# Refining a nanobody against a Ryr domain protein

Target, a ryanodine receptor Ryr domain-containing protein from Desulfonema ishimotonii: MKKITVEQAARSFHQHLKAFRESLGDYTLPDWEETTKHNREMGVRFVRYTLANQSITPESHHEKWVANMAKRGWRHGNERNPDKKTHPCMVPWEDLPYHEQAKTVLMIATVNILRPMICDDEEDDEGATAEGGAEEPQSPRPNGNYNSLGRMNVKHMYVTNFM

Starting binder, a 119-residue nanobody: QVQLVESGGGLVQAGGSLRLSCAASGSTISDYVMGWYRQAPGKQRELVAAIGFAGKTHYADSVKGRFTISRDNAKNTVYLQMNSLKPGDTAVYYCNLNPGDYFGLGDYWGQGTQVTVSS

Predicted starting complex, target first:
């Protein structure tokens, strides 16, 4: 079976998610090669988390993301507002709009399909304790501004995880 | 607090040109994917143009070849140059800043600027 790296798996779900978002009129996710270093690292962390947690479901992933955001002081609000730390997706899974549920379903499904092909010998997993894409727009993050742990002041984040 | 202020809208005859500007404060635009959206009466808001961190652009099919998005990070401003305007381009135009991440909800939006194209 042909092997791929964790980064190649992350690129795959990123490009699939991009295509899905564009089908809904959302062109705000750049190509993998054009996005920030921070966002690529979050994608790699998502793959590693999903590989390590074989029983993960879209619902359980969402619940963990909500919990991690809450630990960082975020709460539900109708608009994403980093100053107030509100995010519209901080709701129970069953209250999440279907198209938002579908994003998580797609990301996990892509990793699970690729799972037999993924090689574990990548070693950039410092602090793979948790943080996911939705993140909070922490500080603005030009490429190269990450600390050596691959995250922008996200020690508070899930750590663990995808963010 | 991030704030976006659009300007440059107005009334123009078909075939004319306008340049929209969106000045940001409270954060640097270099950390965001920038976009212009429009909403005509009775229609849903639609993407017009987007520009990524490295300057790669995307345009709606209806505006390709006529509109150009650009960003000036030093002035913290994004622009939409609109040429060969048609009455169908009449809409409120909104500037958008998005962190370009996996959960793209919760963008920053401007209040909008009206563009009206007369026949």

The site combines helices and loops. In CDR3, binder Y102 lies among target F13, H14, L17 and M107, while CDR2 meets a loop carrying target Y27, P30 and D31.

Target residues are labelled as such, and all others belong to the binder. Numbering is sequential along each chain rather than by an antibody scheme. All structures and binding effects here are computed, not measured in a laboratory. Each candidate is compared with its parent, the best design so far.

## 1. V33K/L105S

Q: In what direction, if any, would V33K/L105S move predicted binding?

A: Downward, so the parent stays. V33 in CDR1 rests against target T28 and P30, and L105 in CDR3 against target P88, C89 and E100. Polar replacements may sacrifice that packing, but the candidate cannot be placed reliably.

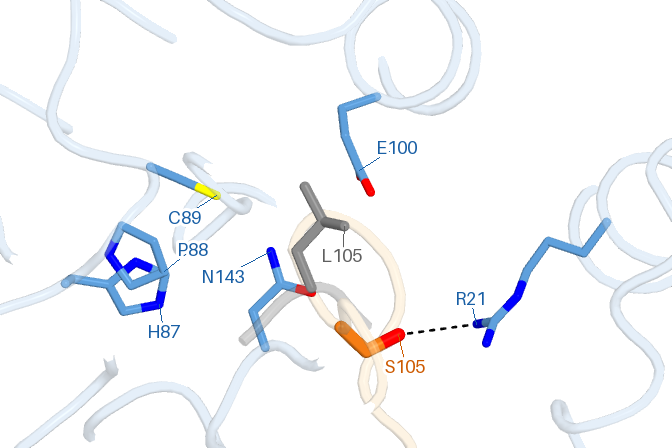
L105S near target P88, C89 and E100, with the old side chain gray, the new one orange and target residues blue. In every panel, a dashed line is a polar contact in that particular model; the description keeps to bonds found in a majority of the models.

## 2. G52L

Q: True or false: G52L is predicted to outperform the parent.

A: True, and it becomes the parent. Glycine at this CDR2 position makes no steady contact, whereas leucine meets target P30, plausibly helping by covering its nonpolar ring. As the pose shifts, K56 gains a salt bridge to target E34, and L105 a backbone hydrogen bond to target R80.

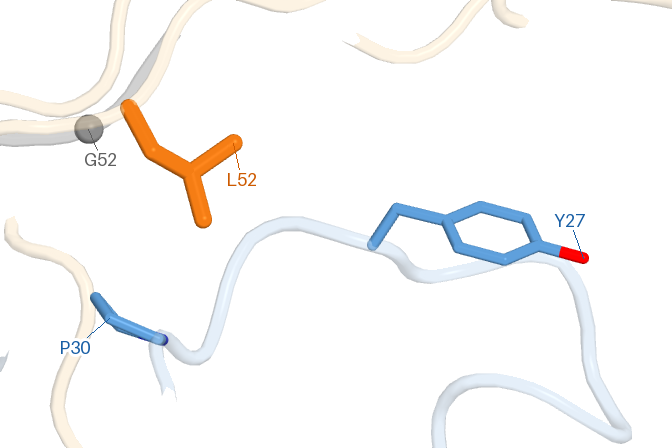
G52L with target Y27 and P30.

## 3. G100T/G104R

Q: What effect is G100T/G104R expected to have on affinity?

A: Predicted affinity decreases, and the parent stays. In CDR3, G100 grazes target T28, N39 and their neighbours, while G104 has no steady partner. Replacing glycines may restrict the loop, though no dependable pose is available to check this.

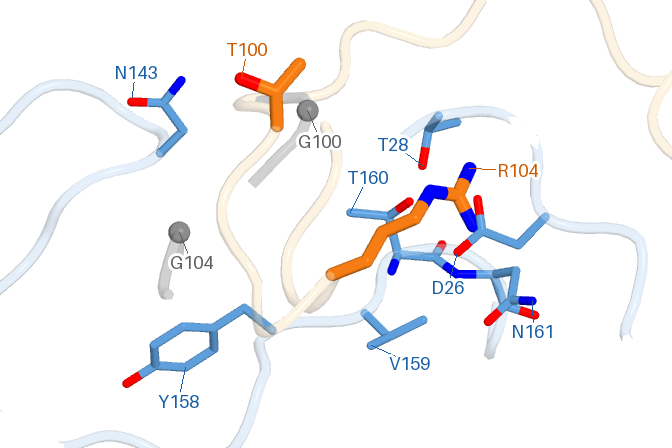
G100T/G104R laid onto the parent's pose, near target D26, T28 and Y158.

## 4. V33Y/N98H

Q: Does V33Y/N98H improve predicted binding, or is it a liability?

A: It is a large liability and is dropped. V33 and CDR3 residue N98 both lie against target T28, with N98 also hydrogen-bonding to it. Bulky rings may crowd this spot, but their placement is uncertain.

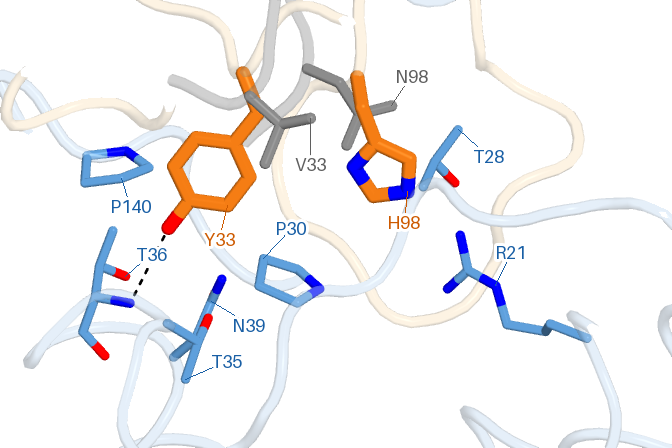
V33Y/N98H with target T28, P30 and N39.

## 5. L52K/Y108L

Q: Which way, if at all, would L52K/Y108L move modelled binding?

A: Sharply downward, so the parent stays. L52 covers target P30, and Y108 in CDR3 covers target P82. Adding charge beside one proline and removing an aromatic ring from the other could spoil both contacts, though the new pose is unresolved.

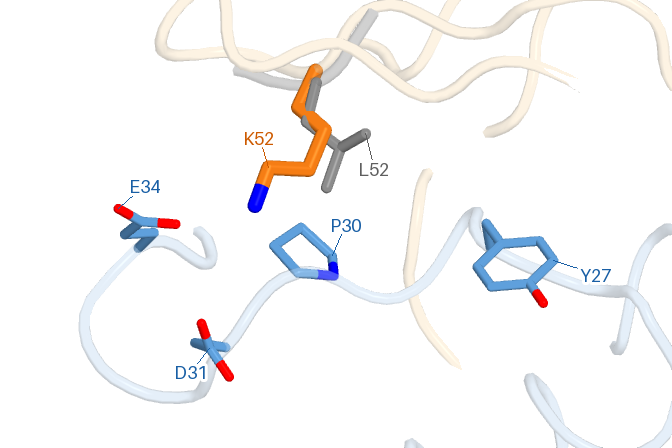
L52K laid onto the parent's pose, near target Y27, P30, D31 and E34.

## 6. Y102F/D107P

Q: True or false: Y102F/D107P is expected to bind better than the parent.

A: False; it is predicted to do far worse and is discarded. Phenylalanine lacks the hydroxyl that lets Y102 hydrogen-bond to target H14. Proline may distort CDR3 where the D107 backbone bonds to target R80. Without a trustworthy pose, either explanation remains possible.

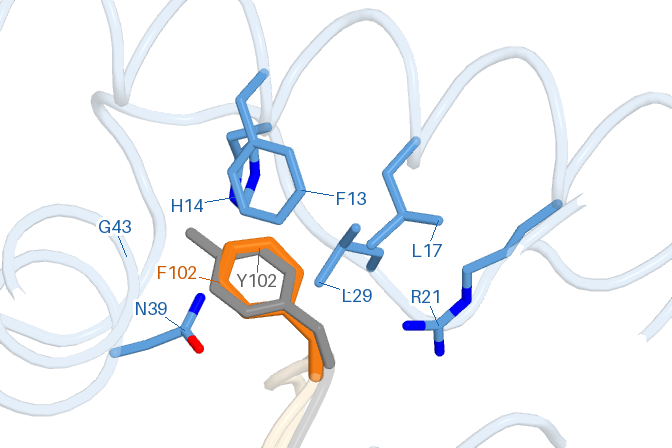
Y102F among target F13, H14, L17 and L29.

## 7. M34V/A54K

Q: How does M34V/A54K affect computed affinity?

A: Computed affinity increases, and both substitutions are kept. In CDR2, A54 only brushes target E34, while lysine packs against it, plausibly suiting this acidic loop. Position 34 in CDR1 has no steady contact before or after, so contacts cannot reveal its contribution. The shifted pose loses the L105 backbone bond to target R80.

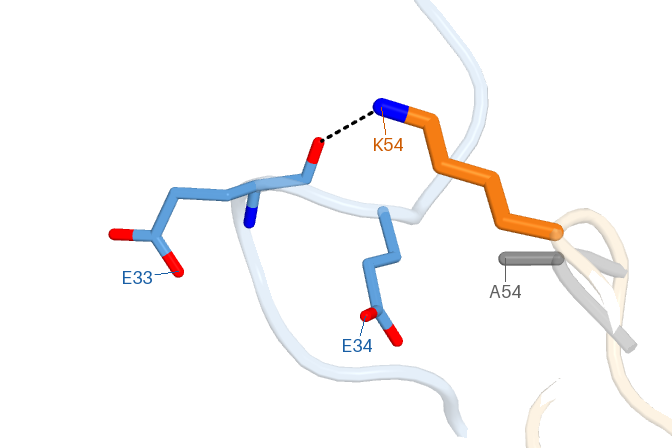
A54K beside target E33 and E34.

## 8. K54D

Q: Is K54D a predicted improvement or a liability?

A: It is a liability, so K54 stays. Aspartate still touches target E34 in a shifted pose, but now puts negative charge beside negative charge. This lone substitution suggests that charge matters at position 54.

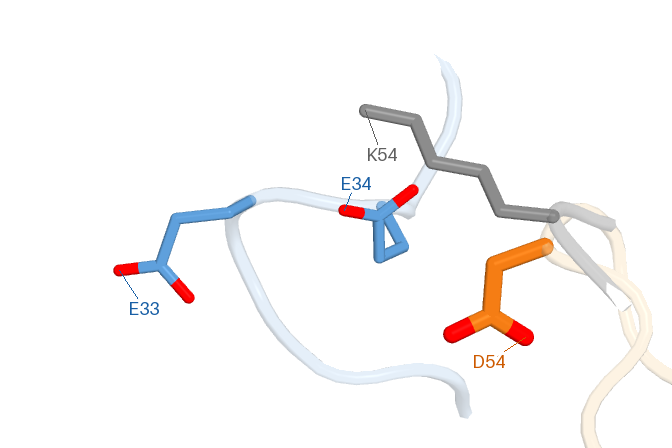
K54D beside target E33 and E34.

## 9. V33Q/Y102F

Q: In what direction, if any, would V33Q/Y102F move predicted binding?

A: Steeply downward, and neither substitution is kept. Glutamine replaces the compact valine beside target T28 with a longer, polar group, and phenylalanine cannot supply tyrosine's hydrogen bond to target H14. Either could hurt, but no reliable arrangement emerges.

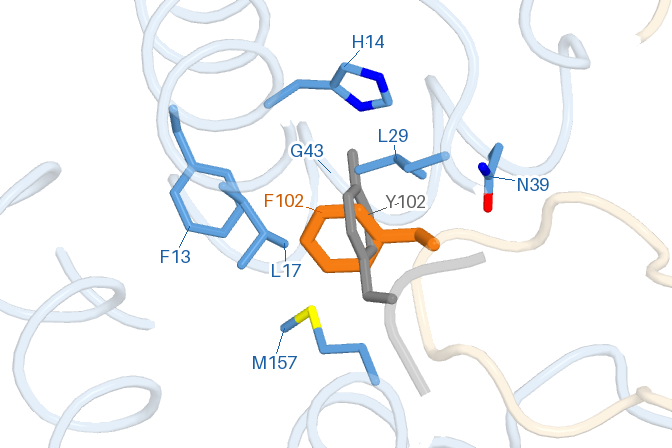
Y102F with target F13, H14, L17 and N39.

## 10. H58R/G104K

Q: True or false: H58R/G104K would beat the parent in modelled binding.

A: False; it falls far short and is dropped. In CDR2, H58 lies against target Y27. Arginine instead forms a salt bridge with target E22 but approaches the like-charged target K18. Position 104 merely trades a glancing contact with target R80 for one with target D26. The shifted pose also loses K54 packing against target E34 and the K56 salt bridge to target D31, which may outweigh the new bridge.

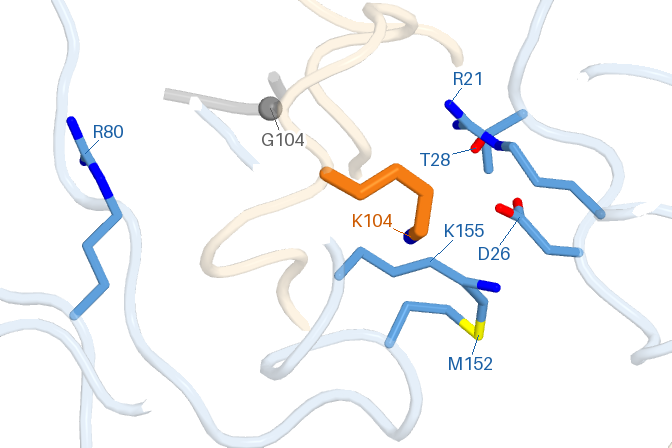
G104K with target R21, D26 and R80.

## 11. K56R/Y102F

Q: What is the expected effect of K56R/Y102F on affinity?

A: Predicted affinity decreases, and the parent stays. K56 forms salt bridges with target D31 and E34, whereas arginine, in a shifted pose, scarcely reaches target E34. F102 retains much of tyrosine's packing but lacks the bond to target H14. Both conservative changes lose polar contacts, the likely cost.

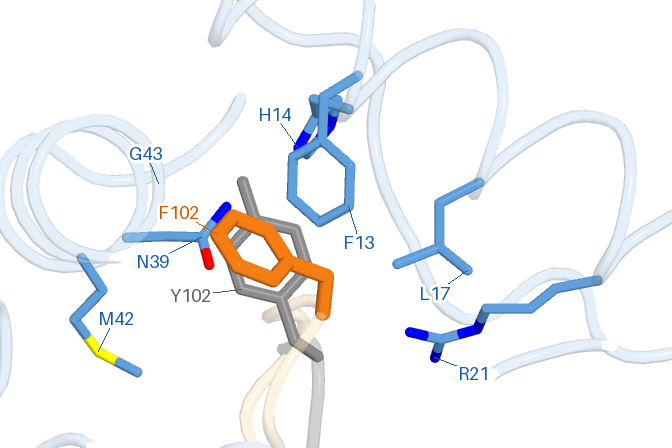
Y102F with target F13, H14, L17 and M42.

## 12. F53H/G104S

Q: Does F53H/G104S help or hinder computed binding?

A: Neither; it is about neutral and is not carried forward. Histidine keeps F53's contact with target T36 but loses target P30. Where G104 only skims target R80, serine hydrogen-bonds to target D26 and K103. The pose shifts, adding packing elsewhere but bringing K54 near the positive target R40. Gains and losses may cancel.

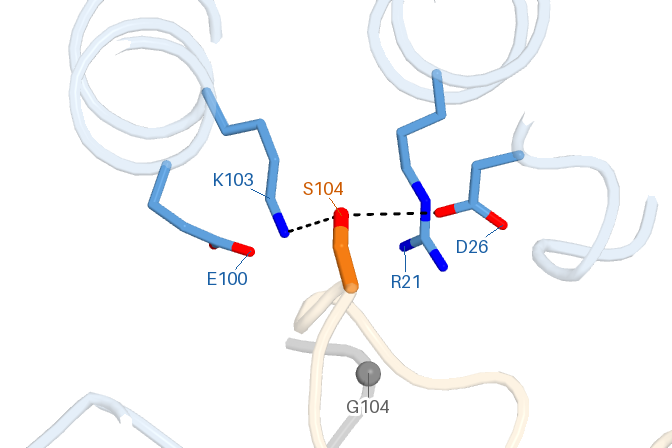
G104S near target D26 and K103, with the parent laid onto the new pose.

## 13. F103L/L105P

Q: Which way, if at all, would F103L/L105P move predicted binding?

A: Upward, and this candidate becomes the parent. F103 only brushes target M42, R80 and H87, while leucine settles against target Y158. Proline gives up L105's packing against target W74 and just grazes target R80. The benefit may come from the shifted pose, where D101 forms a salt bridge with target R80 and D107 meets target P82.

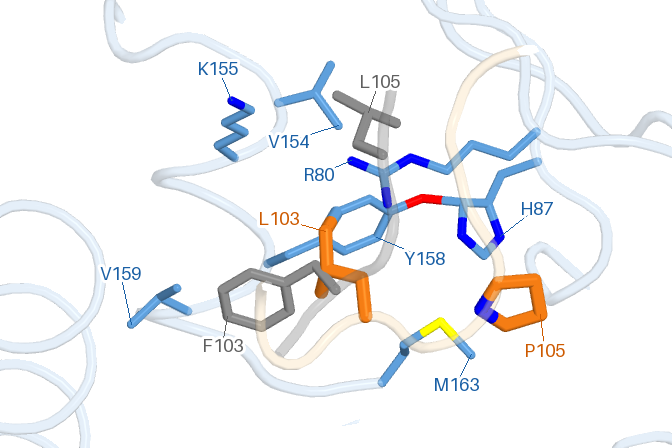
F103L/L105P with target R80, H87 and Y158.

## 14. P99L/P105R

Q: True or false: P99L/P105R is predicted to outperform the parent.

A: True, and both substitutions are kept. Position 99 makes only light contact either way. Unlike proline, R105 engages extensively: it lies against target W65, H87 and C89, makes backbone hydrogen bonds to target R80 and H87, and forms a salt bridge with target E100. A long, positive side chain plausibly suits this aromatic and acidic patch, although its effect is not isolated.

As the pose shifts, K54, Y102 and L103 gain hydrogen bonds. N98 loses its bond to target T28, and D101 and D107 lose salt bridges to target R80.

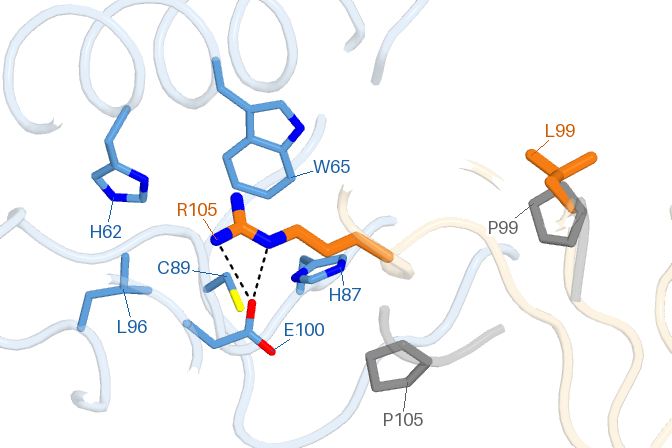
P99L/P105R with target W65, H87, C89 and E100, the parent laid onto the new pose.

## 15. V34M/R105L

Q: How does V34M/R105L affect modelled affinity?

A: It decreases modelled affinity, so the parent stays. Position 34 still lacks a steady target contact. Leucine cannot replace arginine's salt bridge to target E100 and only skims target R21, D26 and R80. D101 regains its bridge to target R80, but this apparently cannot offset losing R105's contacts and the recently gained hydrogen bonds.

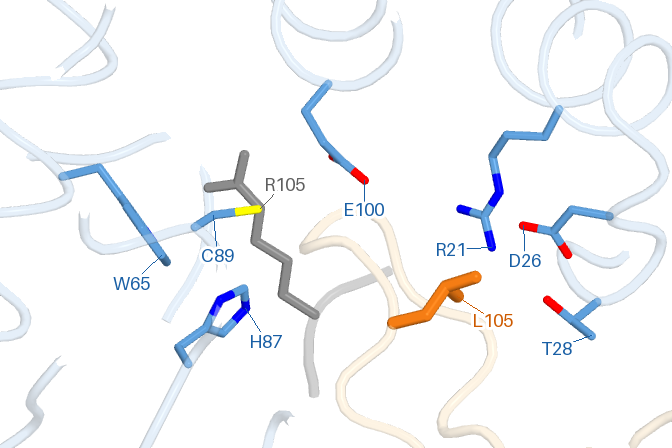
R105L with target D26, W65, H87 and E100.

## 16. Y102A/R105E

Q: Does Y102A/R105E improve predicted binding, or is it a liability?

A: It is a liability and is dropped. Alanine keeps contact with target H14 and the backbone bond to target R21, but loses most of tyrosine's packing. Glutamate only grazes target W65, and its charge is ill suited to arginine's partner, target E100. The pose shifts, and either substitution could explain the decline.

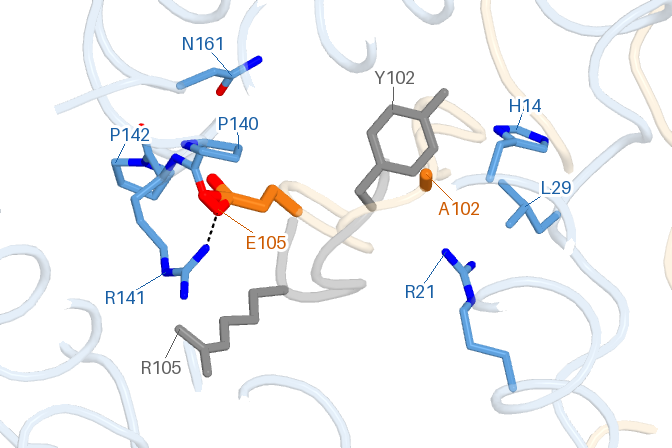
Y102A/R105E with target H14, R21 and L29.

## 17. F53S/D107E

Q: In what direction, if any, would F53S/D107E move computed binding?

A: Far downward, so the parent stays. Serine loses F53's packing against target P30 and T36, and in the shifted pose K54 loses its contacts with target E33 and E34. E107 preserves the backbone bond to target R80, making the missing ring the likelier, though unproven, cause.

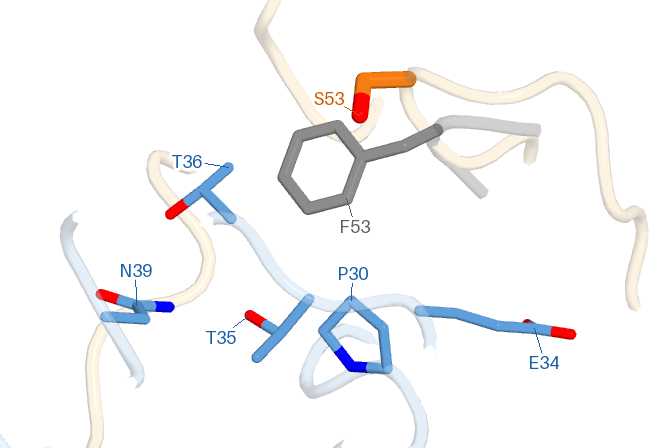
F53S with target P30, E34 and T36.

## 18. G104D

Q: True or false: G104D is expected to bind better than the parent.

A: False; it is predicted to underperform and is not kept. Glycine lightly touches target R21, whereas aspartate sits near the negative target D26. Repulsion may drive the accompanying pose shift, in which L103 loses its backbone bond to target K103, and R105 loses its bond to target H87 and packing against target C89.

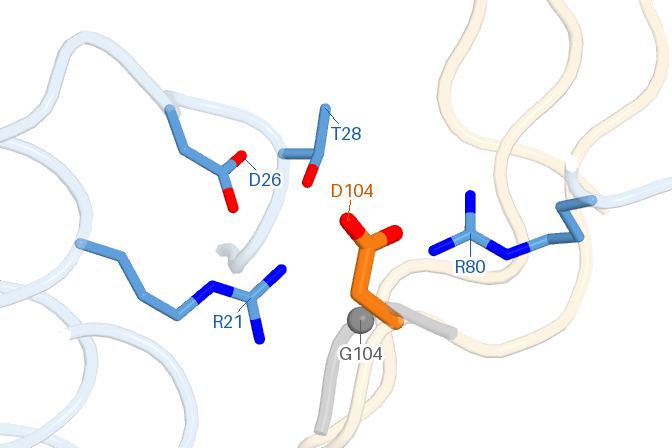
G104D with target R21, D26, T28 and R80.

## The final design and what the predictions favor

Candidate 14 is the overall best, carrying M34V/G52L/A54K/P99L/F103L/L105R. It is predicted to bind far better than the start, with moderate confidence in its modelled interface.

Final sequence: QVQLVESGGGLVQAGGSLRLSCAASGSTISDYVVGWYRQAPGKQRELVAAILFKGKTHYADSVKGRFTISRDNAKNTVYLQMNSLKPGDTAVYYCNLNLGDYLGRGDYWGQGTQVTVSS

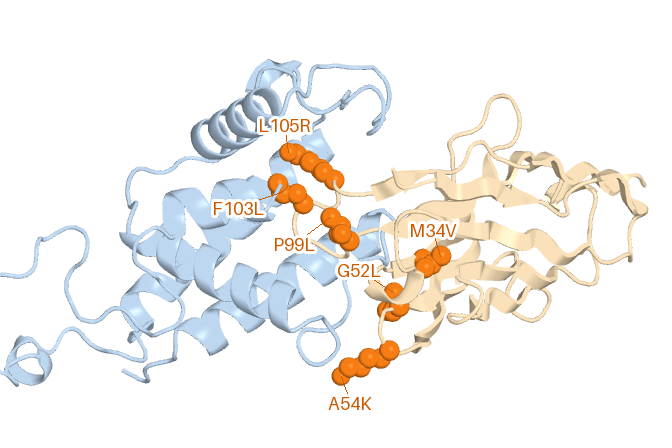
The final complex, with the target pale blue, the binder pale orange and side chains that differ from the start as orange spheres.

In CDR3, the predictions favor tyrosine at 102, combining nonpolar packing with a hydrogen bond to target H14, and arginine at 105, reaching target W65 and E100. In CDR2, they favor hydrophobic L52 and a ring at 53 around target P30 and T36, H58 against target Y27, and lysines at 54 and 56 facing the acidic stretch from target D31 to E34. Compact V33 and N98 appear to suit target T28.

The predictions most directly disfavor aspartate at 54 or 104, beside acidic target residues. Paired substitutions give less certain warnings against removing the Y102 hydroxyl, enlarging V33, shrinking F53, or placing long, positive side chains at 52 or 104.